Client: The target is the bacterial outer membrane lipoprotein Blc.

Target sequence: MSEVTAIPSLDLNRYLGRWYEIVRLPLKYEEDAATDITANYSLDNNGKIRVDNRCFDNNNQPKQARGQAEPVDATNAKLKVNFLPAALRWIPFTDGDYWVLKIDPEYRVALVGTPDRKFLWVLARESAISESTLEDYLAEARRQGFDLKSLIRPRNTGREVSDAMLEKQ

Starting minibinder: GNSVLDGEDEEMILEVVSEVLLRLARKGRESQFRKIIDFFSKEDVKKILDYIRENMSPEEVAIIFNFKRRVL

This is the structural model for those sequences.
């Protein structure tokens, strides 16, 4: 089986901002019933990417995971992401892979996966995309050898986890 | 006092650190293993070791604890 292939180049500045999770493969730390799942990417003062993932859990409680990402090479299409508290990120072997496998020219829909094919996401700027667009991105995942039998489609209800919601906890 | 393991991320941190300690023990990386243990308070080290005993296989536990005894 061929190795997973990221896109040749990613414009990191265009990639920043909010993304909705349209589909994913199962994740240990993201409950199957979580809703309104977003990732927000911004640059920090060191040129690394601040990751701010939010959702409502299966009990409708607002949740947040904060992390840091950085490219592994000049293409910017392969990144390492770490969700440990900053004080612990020095510990070796704590990063996860984040490879952009497909993105449209307008940076509105992205396919992200891992080189071991264990994890996959389709992300979009809007909380919904057409079924034909979704199928185009899933076809690329299948072409790259991902098994999509366990694919999860989170529900998007029009809600968004706010700073205020997180502070009330 | 203040514990690094006293928050909503506790389970994730325990799991990640335990897996790292196992990998370091298998690779014989004494300096890195010691550095991780020395970083945590005695209270937090106890939580990590308890997590290892409770959540990892007997083979994995033996690898970590035999290595710990040799290094520390």
């Amino acid at each position: 089986m061929s190795e997973v292939t990221a896109i040749p180049s990613l414009d990191l500045n265009r990639y920043l901002g909010r993304w909705y999770e349209i589909v994913r493969l199962p994740l240990k730390y993201e409950e199957d019933a979580a809703t309104d799942i977003t990732a927000n990417y911004s640059l920090d003062n060191n040129g690394k990417i601040r990751v701010d993932n939010r959702c409502f859990d299966n009990n409708n409680q607002p949740k947040q995971a904060r992390g840091q990402a950085e490219p592994v090479d000049a293409t910017n299409a392969k990144l390492k992401v770490n969700f440990l508290p900053a004080a612990l990120r020095w510990i070796p072997f704590t990063d996860g892979d984040y490879w952009v496998l497909k993105i449209d020219p307008e940076y509105r829909v992205a396919l992200v996966g891992t080189p071991d094919r264990k994890f996959l996401w389709v992300l979009a700027r809007e909380s919904a995309i057409s079924e034909s667009t979704l199928e185009d991105y899933l076809a690329e995942a299948r072409r790259q050898g991902f098994d999509l039998k366990s694919l999860i489609r989170p529900r998007n209800t029009g809600r968004e986890v706010s700073d205020a919601m997180l502070e009330k906890q | 006092g203040n514990s690094v393991l006293d928050g909503e991320d506790e389970e994730m941190i325990l799991e990640v650190v335990s897996e790292v300690l196992l990998r370091l023990a298998r690779k014989g990386r004494e300096s890195q293993f010691r550095k991780i243990i020395d970083f945590f308070s005695k209270e937090d080290v106890k939580k990590i070791l308890d997590y290892i005993r409770e959540n990892m296989s007997p083979e994995e536990v033996a690898i970590i604890f035999n290595f710990k005894r040799r290094v520390l």

Consultant: Every structure and outcome here comes from prediction, with no measured affinity behind it.

Client: Do E8->Y, V20->I and F40->E make the binder less effective than the starting design, our baseline?

Consultant: Yes, far less effective by prediction, with no reliable bound structure. In the baseline, the binder's V20 in helix 1 rests on target I91, and its loop residue F40 covers target L88, while its E8 has no stable partner. Putting a charge beside a leucine is a plausible cost, though the three mutations can't be separated.

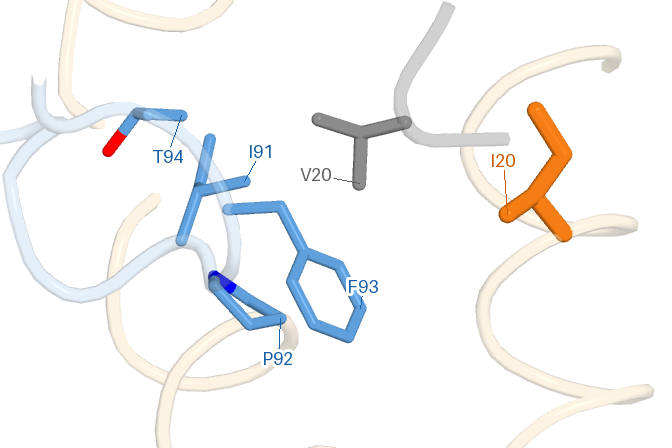
V20->I overlaid on the baseline pose near target I91, P92, F93 and T94, with the old side chain gray, the new one orange and target residues blue. These views use one predicted model apiece and draw its polar contacts as dashes; a bond that most other predictions lack is treated as absent in the text.

Client: Before I order R23->K, Q32->F and F39->L, does that mutant hurt binding?

Consultant: Yes, predicted binding suffers badly. Yet K23 still meets target F93, L39 in helix 2 keeps the phenylalanine's contacts with target L88 and W90, and F32 lies against target P92, which glutamine only grazed. The contacts don't explain the loss.

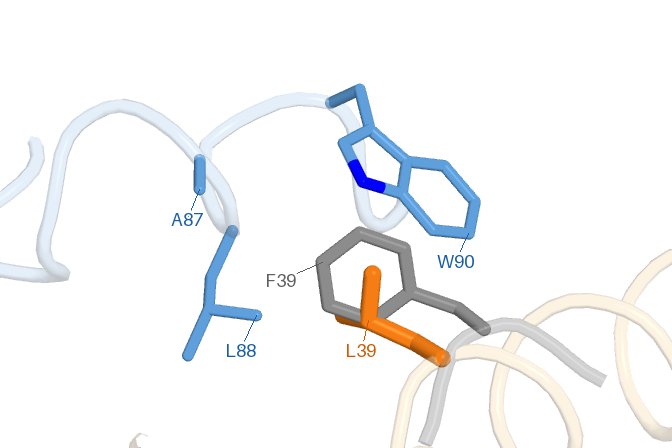
F39->L beside target A87, L88 and W90.

Client: Is binding gained or reduced with E8->D, E15->L, E19->Q and V20->L?

Consultant: Greatly reduced in the prediction, which finds no convincing complex. The baseline's E15, in helix 1, forms a salt bridge with target K28 and a hydrogen bond to target Y29. Leucine can make neither, which may matter, as may the larger side chain at 20 facing target I91. The binder's E8 and E19 have no lasting contacts to lose.

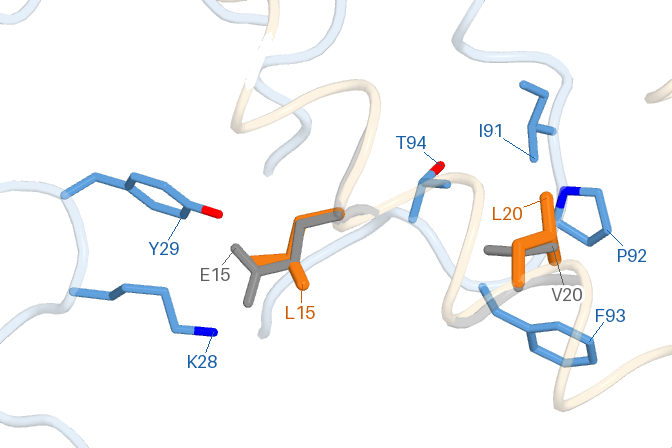
V20->L and E15->L overlaid on the baseline pose near target K28, Y29, I91 and F93.

Client: Can you tell me how binding shifts, if at all, with V4->K, E15->D, R23->Q and F40->Q?

Consultant: It is predicted to shift sharply downward, with the binding mode unresolved. The binder's V4 and F40 both contact target L88, so polar replacements probably strip away its nonpolar cover. Aspartate keeps the charge at 15 but has less reach toward target K28, and glutamine offers target F93 a shorter side chain than arginine.

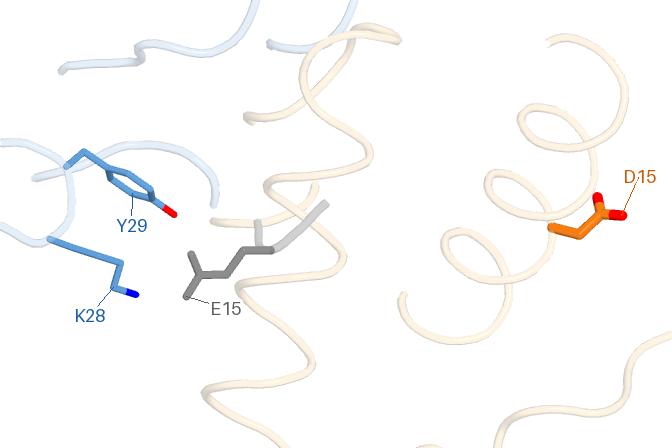
E15->D overlaid on the baseline pose beside target K28 and Y29.

Client: For my report, what is the expected effect of E8->P, V17->L and V20->I?

Consultant: They are expected to diminish binding. P8 stays unengaged, and L17 only brushes target I91, as valine did. I20 extends from target I91 to F93 and T94, but the binder's V16 loses target T94, and its I13 trades target L88 for L84. Extra bulk in helix 1 may be displacing neighboring contacts.

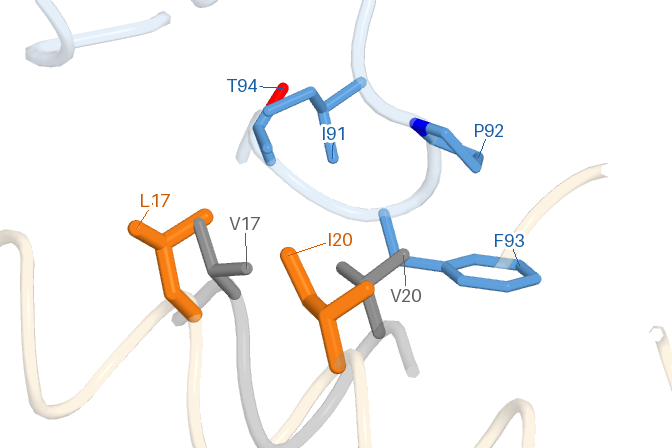
V20->I and V17->L near target I91, P92, F93 and T94.

Client: Evaluate E15->Y, E19->Q and I36->K against the baseline.

Consultant: This mutant probably underperforms it by a wide margin, and no dependable pose emerges. The baseline's I36, in helix 2, nestles against target W90 and I91, where a lysine's charge would be hard to accommodate. Tyrosine at 15 also gives up the salt bridge to target K28.

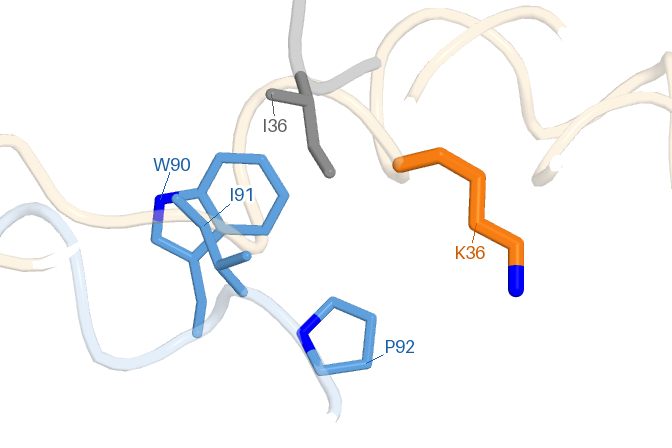
I36->K overlaid on the baseline pose near target W90, I91 and P92.

Client: Do E8->D, V20->A and I36->T render the binder less effective?

Consultant: Yes, much less effective in the model, which can't place it with confidence. The binder's V20 and I36 both touch target I91, and both shrink here, with threonine adding a hydroxyl beside target W90. The combination may leave that hydrophobic loop poorly covered, but it doesn't show what either mutation does alone.

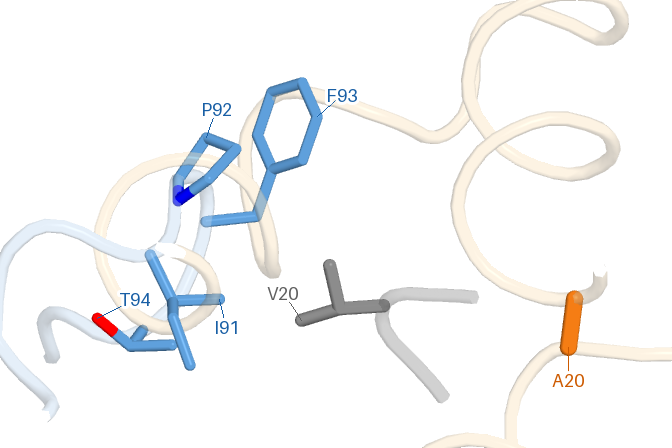
V20->A overlaid on the baseline pose near target I91, P92, F93 and T94.

Client: Before R23->M, Q32->I and F39->I go on the order sheet, do they hurt binding?

Consultant: Yes, modelled binding suffers heavily. M23 retains target F93, I32 settles against target P92, and I39 still reaches target L88 and W90. However, the binder shifts position and its K35 loses target W90. This is another poor result with an aliphatic residue at 39, hinting that a flat ring fits there better, although positions 23 and 32 change in both mutants too.

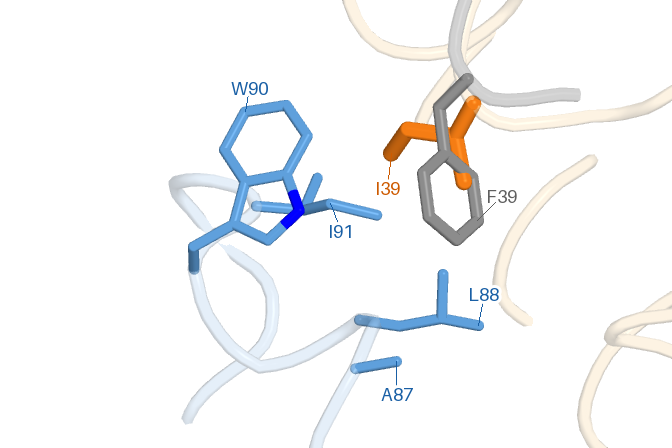
F39->I near target A87, L88, W90 and I91.

Client: Is binding gained or reduced with E15->D, L24->E and K35->V?

Consultant: Predicted binding is greatly reduced, and the docking is uncertain. The shorter acid at 15 may struggle to reach target K28 and Y29. The binder's L24 skims target F93, an unwelcoming neighbor for glutamate, and valine lacks the long carbon chain that its K35 lays against target W90.

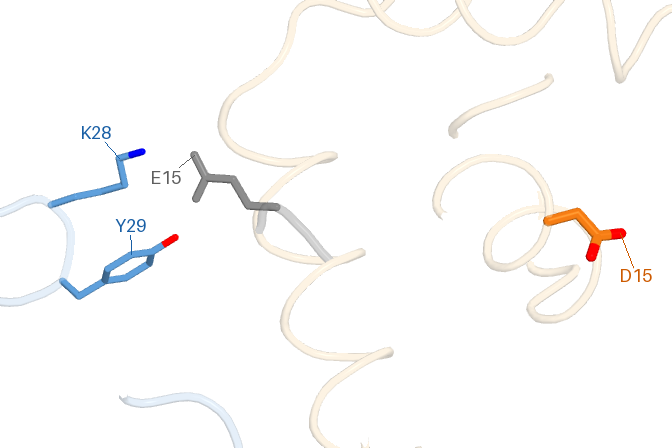
E15->D overlaid on the baseline pose next to target K28 and Y29.

Client: How does binding shift, if at all, with V16->I, I36->H and F40->L?

Consultant: Steeply downward, the prediction says, with no trustworthy pose. The binder's V16 fits against target L84 and T94, where isoleucine might be crowded. Histidine brings polarity to target W90 and I91, and leucine removes the ring covering target L88. Any of these could contribute.

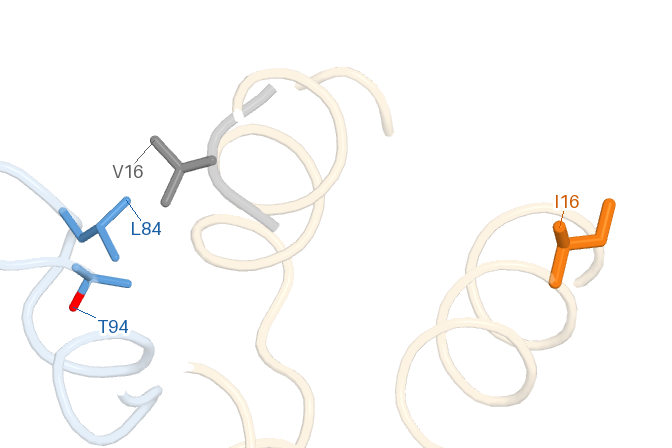
V16->I overlaid on the baseline pose beside target L84 and T94.

Client: In short, what is the expected effect of I13->V, R23->Q, F39->Y and F40->Y?

Consultant: They are expected to diminish binding severely, leaving no well-defined complex. The baseline's I13 contacts target P85 and L88, and its F39 and F40 also border that leucine. Trimming the first and adding hydroxyls to the others may disturb this nonpolar cluster, while position 23 loses reach toward target F93.

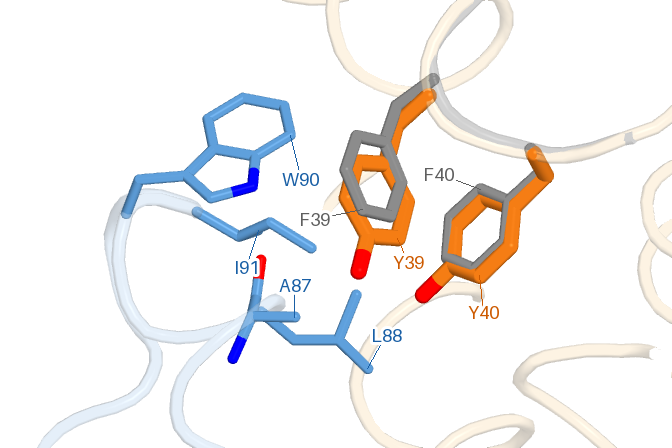
F39->Y and F40->Y overlaid on the baseline pose near target A87, L88, W90 and I91.

Client: Evaluate how M12->K, E15->W and Q32->I compare with the baseline.

Consultant: The mutant probably underperforms it. In helix 1, K12 keeps target Y29 but loses methionine's contact with target L84. W15 leans on target K28 and Y29 without the salt bridge or hydrogen bond, and I32 closes in on target P92. The added packing apparently fails to repay what is lost.

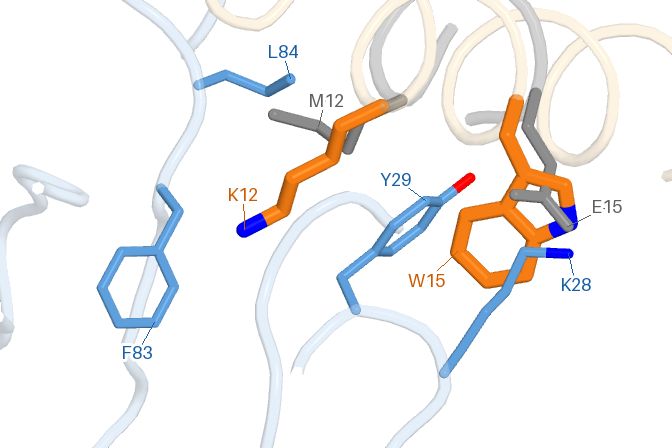
M12->K and E15->W near target K28, Y29, F83 and L84.

Client: Do E15->I, Q32->F and K35->W make the binder less effective?

Consultant: Yes, far less effective as computed, and no credible pose is found. Isoleucine can't reproduce glutamate's polar bonds to target K28 and Y29. The new rings in helix 2 replace residues that border target P92 and W90, and may be too bulky together, though that remains a guess.

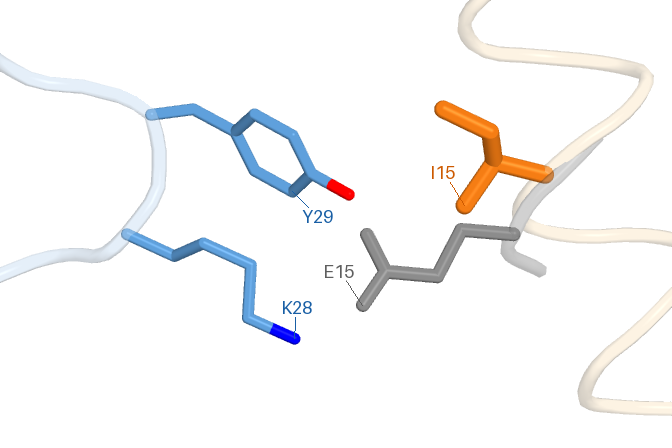
E15->I overlaid on the baseline pose beside target K28 and Y29.

Client: Before I order E8->K, R23->S, Q32->K and K35->R, tell me: do they hurt binding?

Consultant: Yes, predicted binding falls a long way, without a settled complex. Serine is probably too short to replace the binder's R23 against target F93. The mutant also reverses the charge at 8 and puts different basic side chains near target P92 and W90, so the cause is unclear.

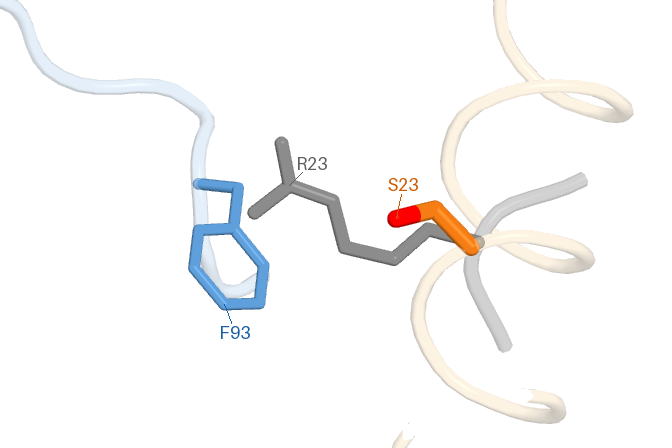
R23->S with target F93.

Client: Is binding gained or reduced with K35->A, I36->L and F39->Y?

Consultant: Reduced, according to the prediction. L36 preserves the contacts with target W90 and I91. Y39 keeps target L88 and W90 and adds a hydrogen bond to the backbone of target A87. But A35 hardly reaches W90, so lost cover on that tryptophan may outweigh the new bond.

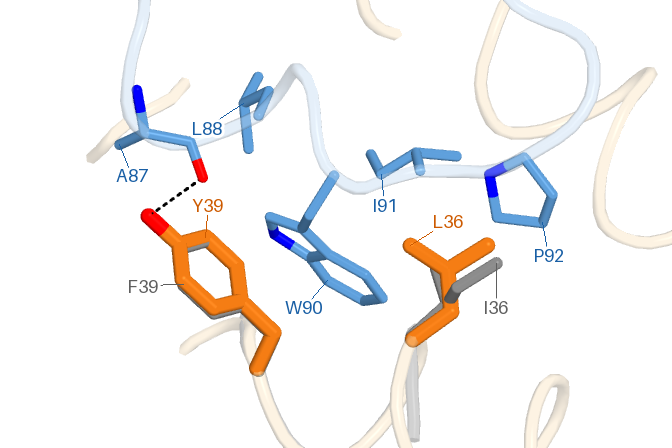
F39->Y and I36->L near target A87, L88, W90, I91 and P92.

Client: Can you tell me how binding shifts with V4->Y, M12->F, E19->N and F67->M?

Consultant: Predicted binding shifts upward, and this mutant becomes the baseline, with all four mutations carried forward. Y4, in the binder's opening loop, adds target A87 to its contact with L88. F12 keeps target Y29 and L84 and also reaches F83, while the binder's E15 now nestles against Y29 as well as hydrogen bonding to it. Positions 19 and 67 have no stable target contact before or after. The broad rings plausibly cover more hydrophobic surface, but no mutation is tested alone.

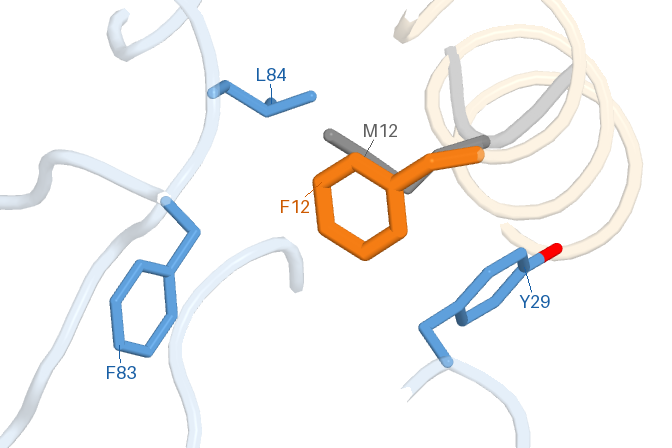
M12->F among target Y29, F83 and L84.

Client: For my report, what is the expected effect of N2->K, V20->A and K27->L on this baseline?

Consultant: They are expected to enhance binding, and all three are kept. L27 rests against target F93, which the lysine doesn't steadily engage in this baseline. A20 only grazes target I91 through T94, whereas valine pressed on I91 and F93. The binder's L24 gains target P92 and its I13 gains target L84, while position 2 stays unengaged. Alanine may let the helix settle differently against the loop. It also appears in the much poorer mutant with I36->T, so its value may depend on its neighbors.

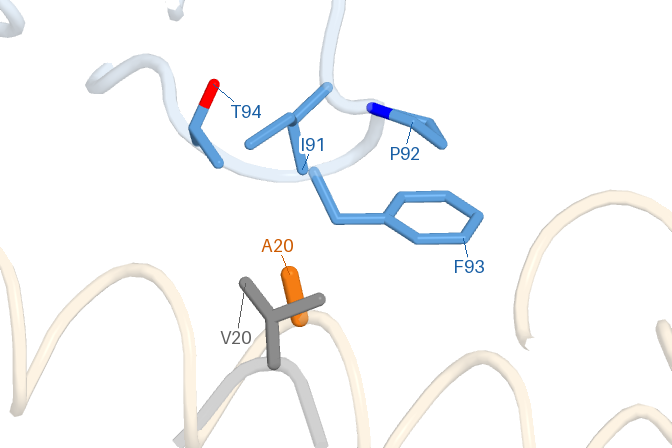
V20->A near target I91, P92, F93 and T94.

Client: Which design is best overall?

Consultant: That last mutant, which has a confidently modelled interface and is predicted to bind far better than the start. It carries N2->K, V4->Y, M12->F, E19->N, V20->A, K27->L and F67->M.

Its sequence: GKSYLDGEDEEFILEVVSNALLRLARLGRESQFRKIIDFFSKEDVKKILDYIRENMSPEEVAIIFNMKRRVL

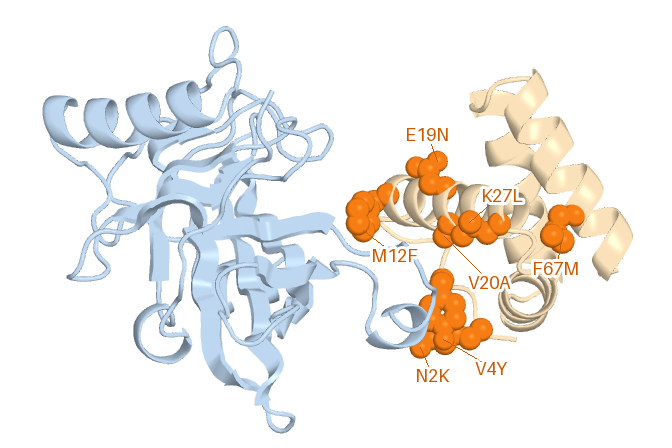
The whole final complex, with the target pale blue, the binder pale orange and side chains that differ from the start as orange spheres.

Client: What does this target want from a binder?

Consultant: The predictions favor broad hydrophobic cover of the target's stretch from F83 to T94. On the binder, that means aromatics at 4 and 12, toward target A87 and F83, with I13 and V16 against target L84. F39 and F40 enclose target L88, I36 meets target W90 and I91, and the long chain of K35 flanks W90. R23, L24 and L27 gather around target F93, with room for a small residue at 20.

At the polar edge, they favor glutamate at 15 for target K28 and Y29. The binder's E8 also forms a salt bridge with target K63 in the final model.

They disfavor mutants that replace E15, put polar or charged residues at 36 or 40, shorten 35, enlarge 20 or lose the ring at 39. Since mutations always come in groups, these are tendencies in the predictions, and no single position's effect is established.